# Substitutions in an antibody Fv against methionine–tRNA ligase

Target, methionine–tRNA ligase: MTTKKPLSWAEFERVEMRVGTVVSAEPFPEARNPSYRLLFDFGELGQRKTSAQITDKYSPEELVGRQVVAVVNFPPKQIANMMSECLVLGGIEGKIITLLRPDGVVKNGTRVG

Starting Fv: VH: EVQLQQSGAELVKPGASVKLSCTASGFSSTYPISHWVKQRPEQGLEWIGRIDLLNGETKYDPKFQGKATITADTSSNSAYLQLSSLTSEDTAVYYCSRGATYTTLQYWGQGTLVTVSA VL: DIQMTQSPSSLSASLGGKVTITCKASQDIQKFLAWYQHKPGKGPRLLIHYTSKLHPGIPSRFSGSGSGRDYSFSISNLEPEDIATYYCLQGFDGGTFGGGTKLEIK

Predicted starting complex, target first:
Amino acid sequence: MTTKKPLSWAEFERVEMRVGTVVSAEPFPEARNPSYRLLFDFGELGQRKTSAQITDKYSPEELVGRQVVAVVNFPPKQIANMMSECLVLGGIEGKIITLLRPDGVVKNGTRVG
Amino acid sequence: EVQLQQSGAELVKPGASVKLSCTASGFSSTYPISHWVKQRPEQGLEWIGRIDLLNGETKYDPKFQGKATITADTSSNSAYLQLSSLTSEDTAVYYCSRGATYTTLQYWGQGTLVTVSA
Amino acid sequence: DIQMTQSPSSLSASLGGKVTITCKASQDIQKFLAWYQHKPGKGPRLLIHYTSKLHPGIPSRFSGSGSGRDYSFSISNLEPEDIATYYCLQGFDGGTFGGGTKLEIK
Repeated sequence: MTTKKPLSWAEFERVEMRVGTVVSAEPFPEARNPSYRLLFDFGELGQRKTSAQITDKYSPEELVGRQVVAVVNFPPKQIANMMSECLVLGGIEGKIITLLRPDGVVKNGTRVG
Repeated sequence: EVQLQQSGAELVKPGASVKLSCTASGFSSTYPISHWVKQRPEQGLEWIGRIDLLNGETKYDPKFQGKATITADTSSNSAYLQLSSLTSEDTAVYYCSRGATYTTLQYWGQGTLVTVSA
Repeated sequence: DIQMTQSPSSLSASLGGKVTITCKASQDIQKFLAWYQHKPGKGPRLLIHYTSKLHPGIPSRFSGSGSGRDYSFSISNLEPEDIATYYCLQGFDGGTFGGGTKLEIK
């Protein structure tokens, strides 16, 4: 049973999701919860920063070069001492977050629908 | 420590088939991509193909379509390379590798020598 | 199919020196380019991935750069253990190794 109101196609299309590649990942001690600062390459869309609470499953070394799915059309948001510019997507199982990835290598900036 | 152990050397006749194995130990589930690489004597490295252990999907270099078949057994954390219709061109060292991404070969086995001799 | 042209095929250099190796792809590979070291009797060793990112445990005297079709790899402060063959590998569409560069130190 879903817990939210029904969604229109137009509402879904307003969420702009793109594939990006992790360029860097480092500890983000200024954040309230254990987090990494991440930098993604979205190809022609440029690079975007964010933070993510993915420290339980991933080391920074595992993340570099990994492709991810992110929402790229939120307004920038201040998070601690960093301006967050996108939202990386993952499966949420309590505190464990498992990142989503494309099922093959795709061009950075590729639309997700 | 993460290690890849490959099966032993093979001496086989032309026209036969061989199946090589590569077993991972100490691996976390975050290294699910298994690759195979060929090196002929005095030659460079050639990528054969990969298998994604999470979904079973394979991708091959076109040169190895029909020659190589890559399979995996997730319960034993093993990948396999089968080479068919062997010729002298198949005499080589075959390496396995594992990575977290499709694009990077992070851990490597010791190599398996296959010798095809009449 | 993506072709990779690696240059030079062999190098000779002095201890403490610097060498540069290049790889050119037949099409844009979106920075999905890695560099490997291979010594006789051992499996290859990952040095650099995603063009410029050092793999953990690799000394900073190894470096990489590039974009699009053109990529470079350098070793500075050459040491005797750097005697090896070096390969680039594109990972954007399947995989393609460059032809390799055999490094000797005189």

Binder residues carry the prefix H: (heavy) or L: (light), and target residues have none. Numbering is sequential along each chain, not by an antibody scheme.

The light chain faces target strand residues T21, V23, D41 and Q67, along with V64 and the loop from V105 to N108. The heavy chain meets K57, the helical E62, G65, R66 and the loop from R101 to V105. All structures and outcomes here are computed predictions, untested by experiment.

## Candidate 1: L:Y50→F

In CDR-L2, L:Y50 rests against T21 and hydrogen-bonds to D41 and N108. Phenylalanine keeps the ring and removes the hydroxyl. Predicted binding is greatly reduced, and the starting Fv remains the working design. No reliable complex emerges, which suggests that the hydroxyl's bonds help anchor the light chain.

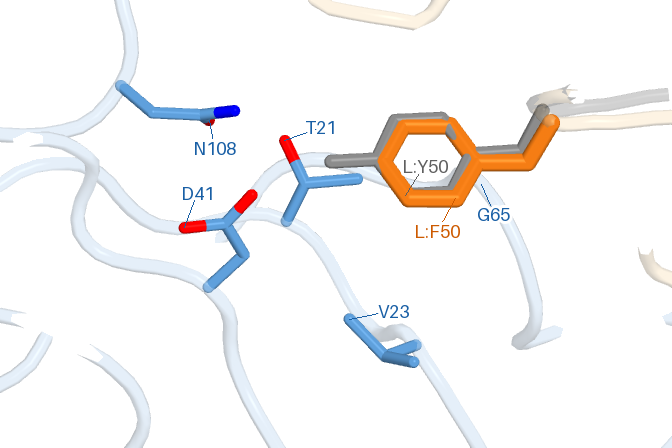
L:Y50→F beside T21, D41 and N108, with the old side chain gray, the new one orange and target residues blue. Only one of the repeated predictions is pictured each time, with dashes for its possible hydrogen bonds; the description keeps to bonds found in a majority of the models.

## Candidate 2: H:P32→Y

H:P32, in CDR-H1, has no consistent contact with the target. Tyrosine is favored by the calculation and enters the working design. It lies against R101, which already forms a salt bridge with H:D52. An aromatic ring suits arginine's flat guanidinium group, so the added contact probably helps, though removing proline may also relax the loop.

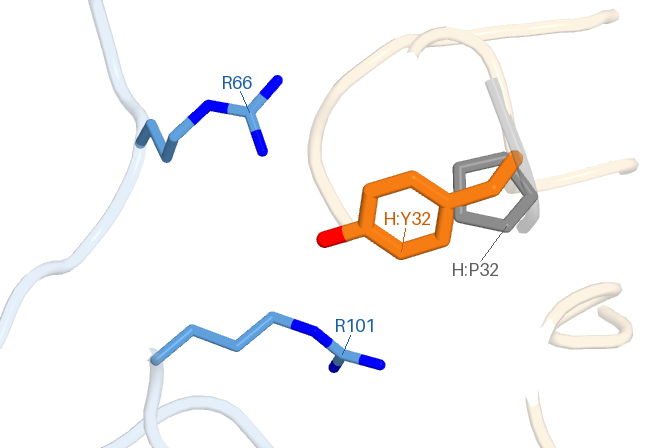
H:P32→Y with target residues R66 and R101.

## Candidate 3: H:D52→E and L:F32→Y

H:D52 in CDR-H2 pairs with R101, while L:F32 in CDR-L1 sits against T21, Q67 and V105. Lengthening the acid and adding a hydroxyl to the ring is predicted to be strongly deleterious, and neither substitution is kept. The Fv has no dependable placement, and either change could be responsible.

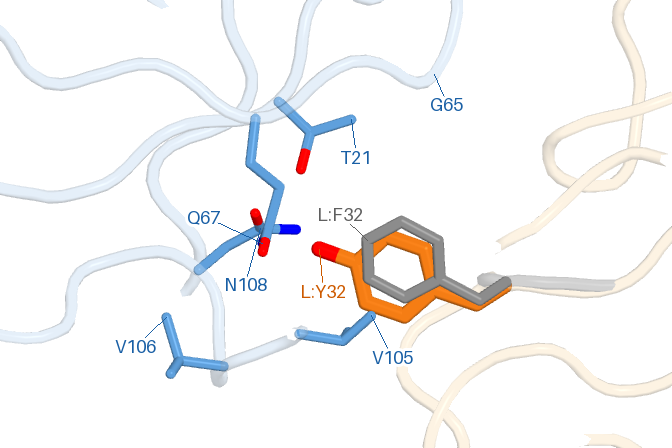
L:F32→Y near T21, Q67 and V105, with the variant superimposed on the earlier design's pose.

## Candidate 4: H:Y31→N

This substitution replaces a CDR-H1 ring that leans on E62 with a small amide. Predicted binding is reduced, so tyrosine stays. The asparagine only grazes K57, Y58 and R66, and neighboring H:T30 loses its contacts with K57 and Y58 and its hydrogen bond to E62. The ring may therefore help position this stretch of the loop.

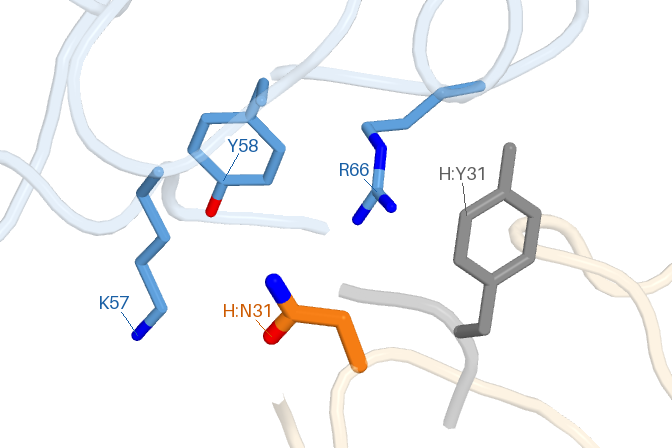
H:Y31→N near K57, Y58 and R66, with the old binder superimposed on the new pose.

## Candidate 5: L:F32→S

Serine removes the ring that L:F32 sets against T21, Q67 and V105. The calculation strongly disfavors it, and the working design stands. No convincing bound arrangement is found. A small polar side chain probably cannot cover this partly nonpolar patch.

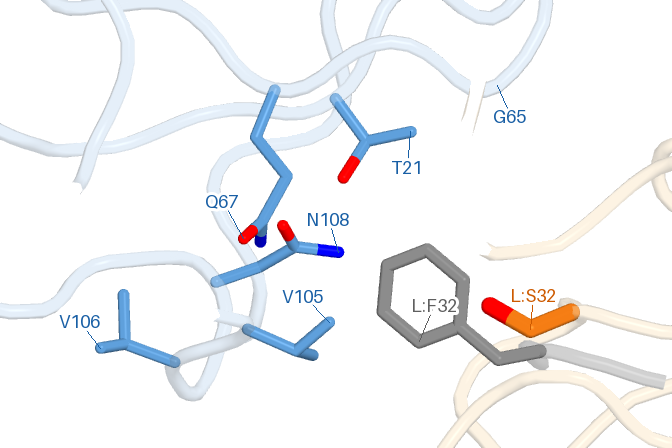
L:F32→S with T21, Q67 and V105.

## Candidate 6: H:S28→K and H:A100→S

H:S28 in CDR-H1 only brushes E62, while H:A100 in CDR-H3 rests on it. With both substitutions, predicted binding is improved, and the pair is carried forward.

H:K28 forms a salt bridge with E62 and a hydrogen bond to the K57 backbone. H:S100 stays against E62 and hydrogen-bonds to that residue's backbone, while its own backbone bonds to R66. A complementary charge and a compact hydroxyl both plausibly suit this acidic spot, but their contributions cannot be separated.

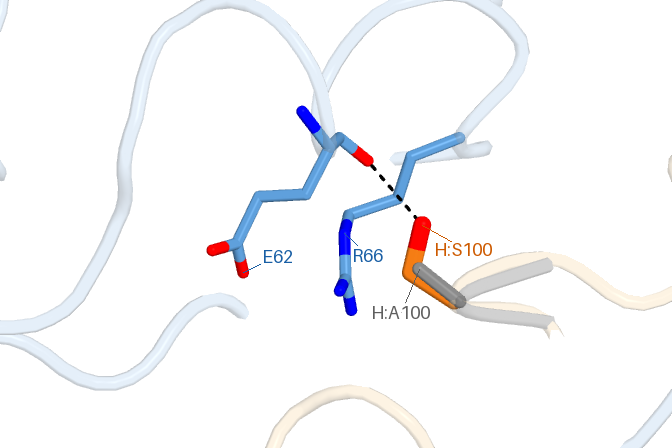
H:A100→S beside E62 and R66.

## Candidate 7: H:S100→Y

The new H:S100, bonded to the E62 backbone and to R66, becomes a bulky aromatic. This is predicted to be highly deleterious, and serine is retained. Tyrosine still touches E62 but lacks serine's hydrogen bonds. Although H:Y31 gains contact with Y58, H:T30 loses its hold on K57, Y58 and E62. The ring seems too large to fit without displacing CDR-H1.

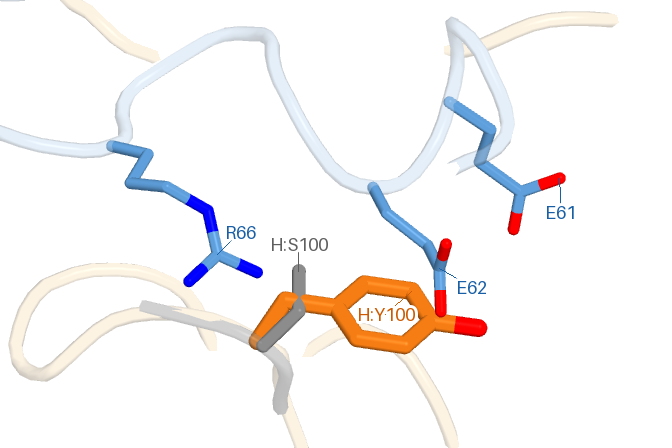
H:S100→Y with E61, E62 and R66.

## Candidate 8: H:S100→R and H:Y107→H

Both positions are in CDR-H3, where H:S100 engages E62 and R66 and H:Y107 makes no lasting target contact. The pair is strongly disfavored by the calculation and is dropped. The complex cannot be modelled with confidence. Arginine might complement E62, but its bulk and the nearby positive R66 may outweigh that. An effect of the histidine cannot be excluded.

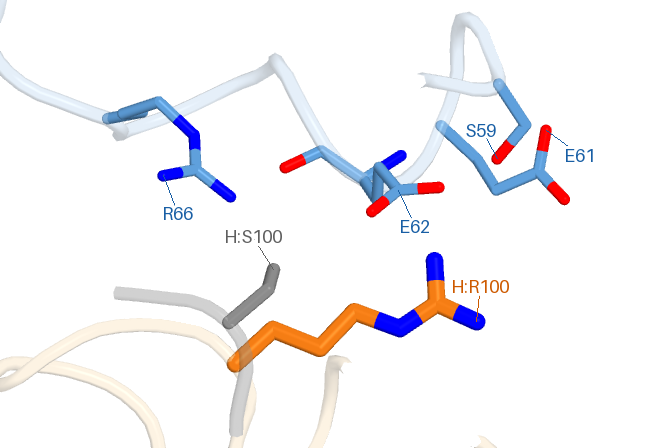
H:S100→R among S59, E61, E62 and R66.

## Candidate 9: L:G91→H and L:F92→M

In CDR-L3, L:G91 skims V105, and L:F92 lies against V105 and K107. Predicted binding is sharply reduced, so both original residues stay. No trustworthy pose results. Histidine may crowd the space that glycine leaves, or methionine may be a poor replacement for the flat ring.

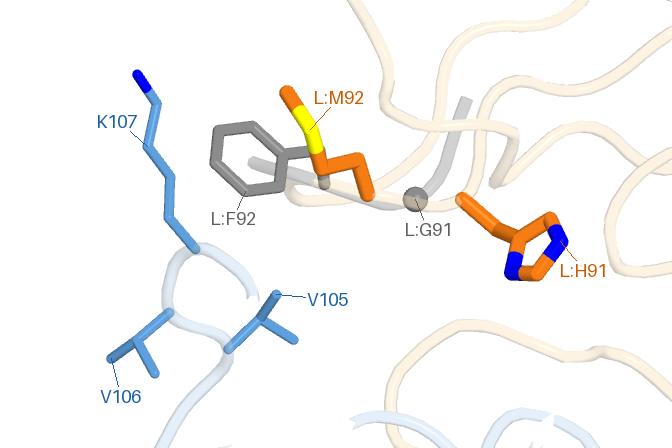
L:G91→H and L:F92→M beside V105, V106 and K107.

## Candidate 10: H:Y102→W

H:Y102 in CDR-H3 hydrogen-bonds to R101 and lies along D103, G104 and V105. The calculation heavily disfavors tryptophan, which is not adopted. The larger ring touches the whole stretch from R101 to V105, now including P102, but loses the hydrogen bond. These contacts do not explain so large a drop, though the indole may fit the loop awkwardly.

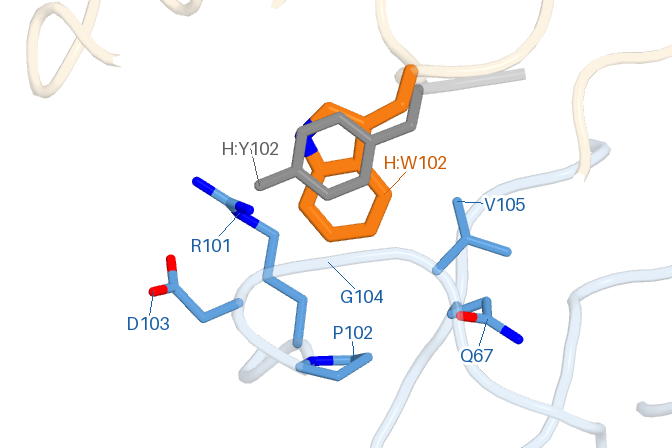
H:Y102→W with Q67 and the loop from R101 to V105.

## Candidate 11: L:H49→N

L:H49, a framework residue just before CDR-L2, touches V64. Asparagine is predicted to be beneficial and joins the working design. It preserves that contact and adds a hydrogen bond to the V64 backbone, while L:K53 loses contact with V23. The compact amide probably meets the target's main chain at a better angle or distance than histidine.

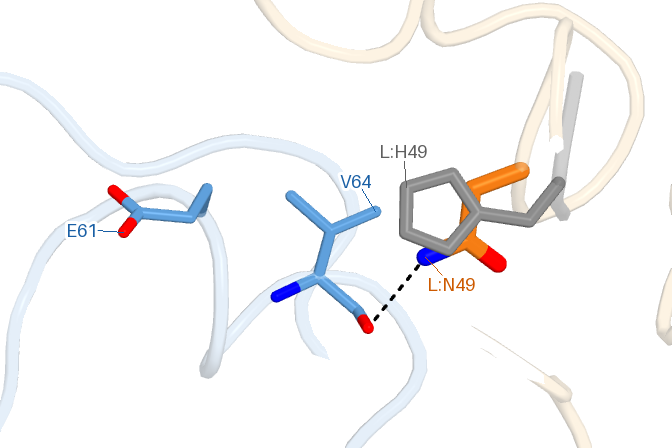
L:H49→N near E61 and V64.

## Candidate 12: H:T30→E and H:D52→W

H:T30 in CDR-H1 contacts K57 and Y58 and hydrogen-bonds to E62, while H:D52 holds the salt bridge to R101. Together the substitutions greatly reduce predicted binding, and both are discarded. The Fv finds no reliable position. Glutamate could repel E62, and tryptophan removes the charge that pairs with R101, so either might account for the result.

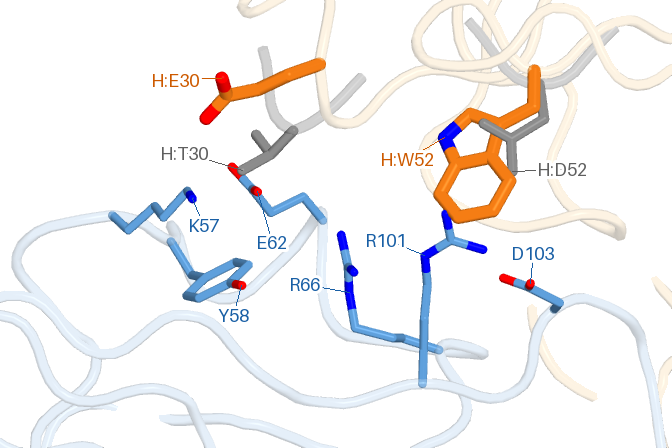
H:T30→E and H:D52→W near K57, Y58, E62 and R101, with the variant overlaid on the earlier design's pose.

## Candidate 13: L:F32→Y

Tyrosine now appears alone at L:F32, the ring against T21, Q67 and V105. It is strongly disfavored by the calculation, and phenylalanine remains. Tyrosine keeps those contacts and adds hydrogen bonds to T21 and Q67, but L:F92 loses contact with K107.

Accommodating the hydroxyl may shift the light chain or cost more in desolvation than the bonds repay. This substitution could also be enough to explain candidate 3, leaving the effect of H:D52→E unknown.

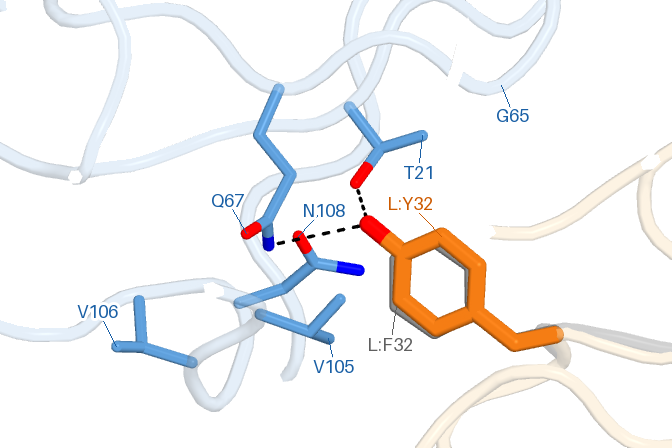
L:F32→Y beside T21, Q67 and V105.

## Candidate 14: H:Y102→F

H:Y102, bonded to R101 and lying along D103 to V105, loses its hydroxyl. Predicted binding is essentially unchanged, and the working design keeps tyrosine. Phenylalanine touches the same residues without the hydrogen bond. That bond therefore seems dispensable, pointing to size or shape as the trouble with tryptophan.

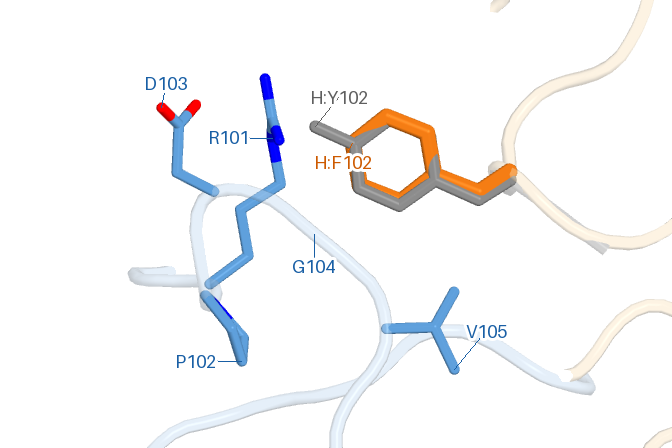
H:Y102→F along the target loop from R101 to V105.

## Candidate 15: L:Y50→K

In the working design, L:Y50 contacts T21, V23, D41 and G65 and hydrogen-bonds to D41 and N108. Lysine offers D41 an opposite charge. It is predicted to be severely deleterious and is not kept. No well-defined complex forms in the calculation. Taken with the phenylalanine result, this suggests that the site needs a hydroxyl held in place by a rigid ring.

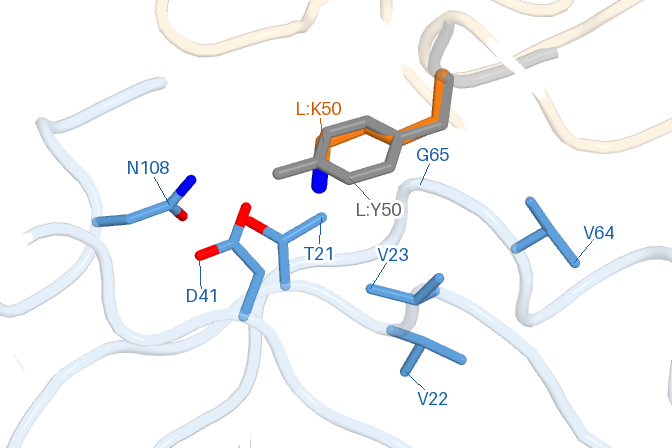
L:Y50→K near T21, V23, D41 and N108, with the variant overlaid on the earlier design's pose.

## The design with H:S28→K, H:P32→Y, H:A100→S and L:H49→N

Candidate 11 is the best design overall, with a confidently modelled interface and predicted binding greatly improved over the start.

Final Fv: VH: EVQLQQSGAELVKPGASVKLSCTASGFKSTYYISHWVKQRPEQGLEWIGRIDLLNGETKYDPKFQGKATITADTSSNSAYLQLSSLTSEDTAVYYCSRGSTYTTLQYWGQGTLVTVSA VL: DIQMTQSPSSLSASLGGKVTITCKASQDIQKFLAWYQHKPGKGPRLLINYTSKLHPGIPSRFSGSGSGRDYSFSISNLEPEDIATYYCLQGFDGGTFGGGTKLEIK

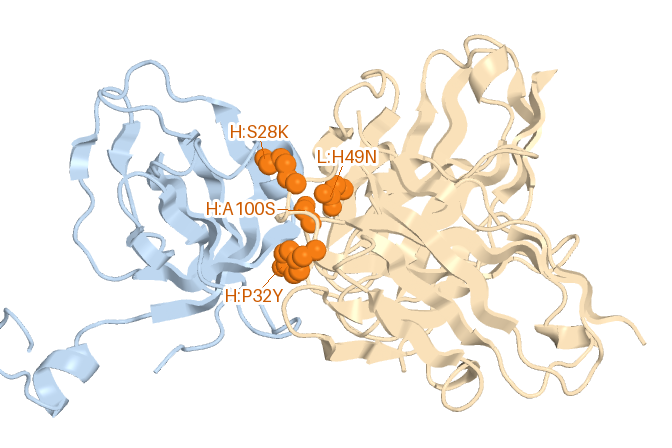
The whole final complex, with the target pale blue, the binder pale orange and side chains that differ from the start as orange spheres.

## What this target wants from a binder

On the light chain, the predictions favor specific aromatics: tyrosine at L:50 to reach D41 and N108, and phenylalanine at L:32 against T21, Q67 and V105. Neither can stand in for the other. Asparagine at L:49 suits the V64 backbone.

On the heavy chain, they favor tyrosine at H:32 against R101 and either tyrosine or phenylalanine at H:102. Around E62, they favor tyrosine at H:31 and the combination of a positive lysine at H:28 with a small serine at H:100. H:T30, H:D52, L:G91 and L:F92 are reasonable to preserve, although the evidence comes only from paired substitutions.

The predictions argue against bulk at H:100, tryptophan at H:102, and giving up the rings at H:31, L:32 or L:50. Extra contacts alone are a poor guide: new hydrogen bonds accompany the gains near E62 and V64, but at L:32 the unadorned ring is preferred.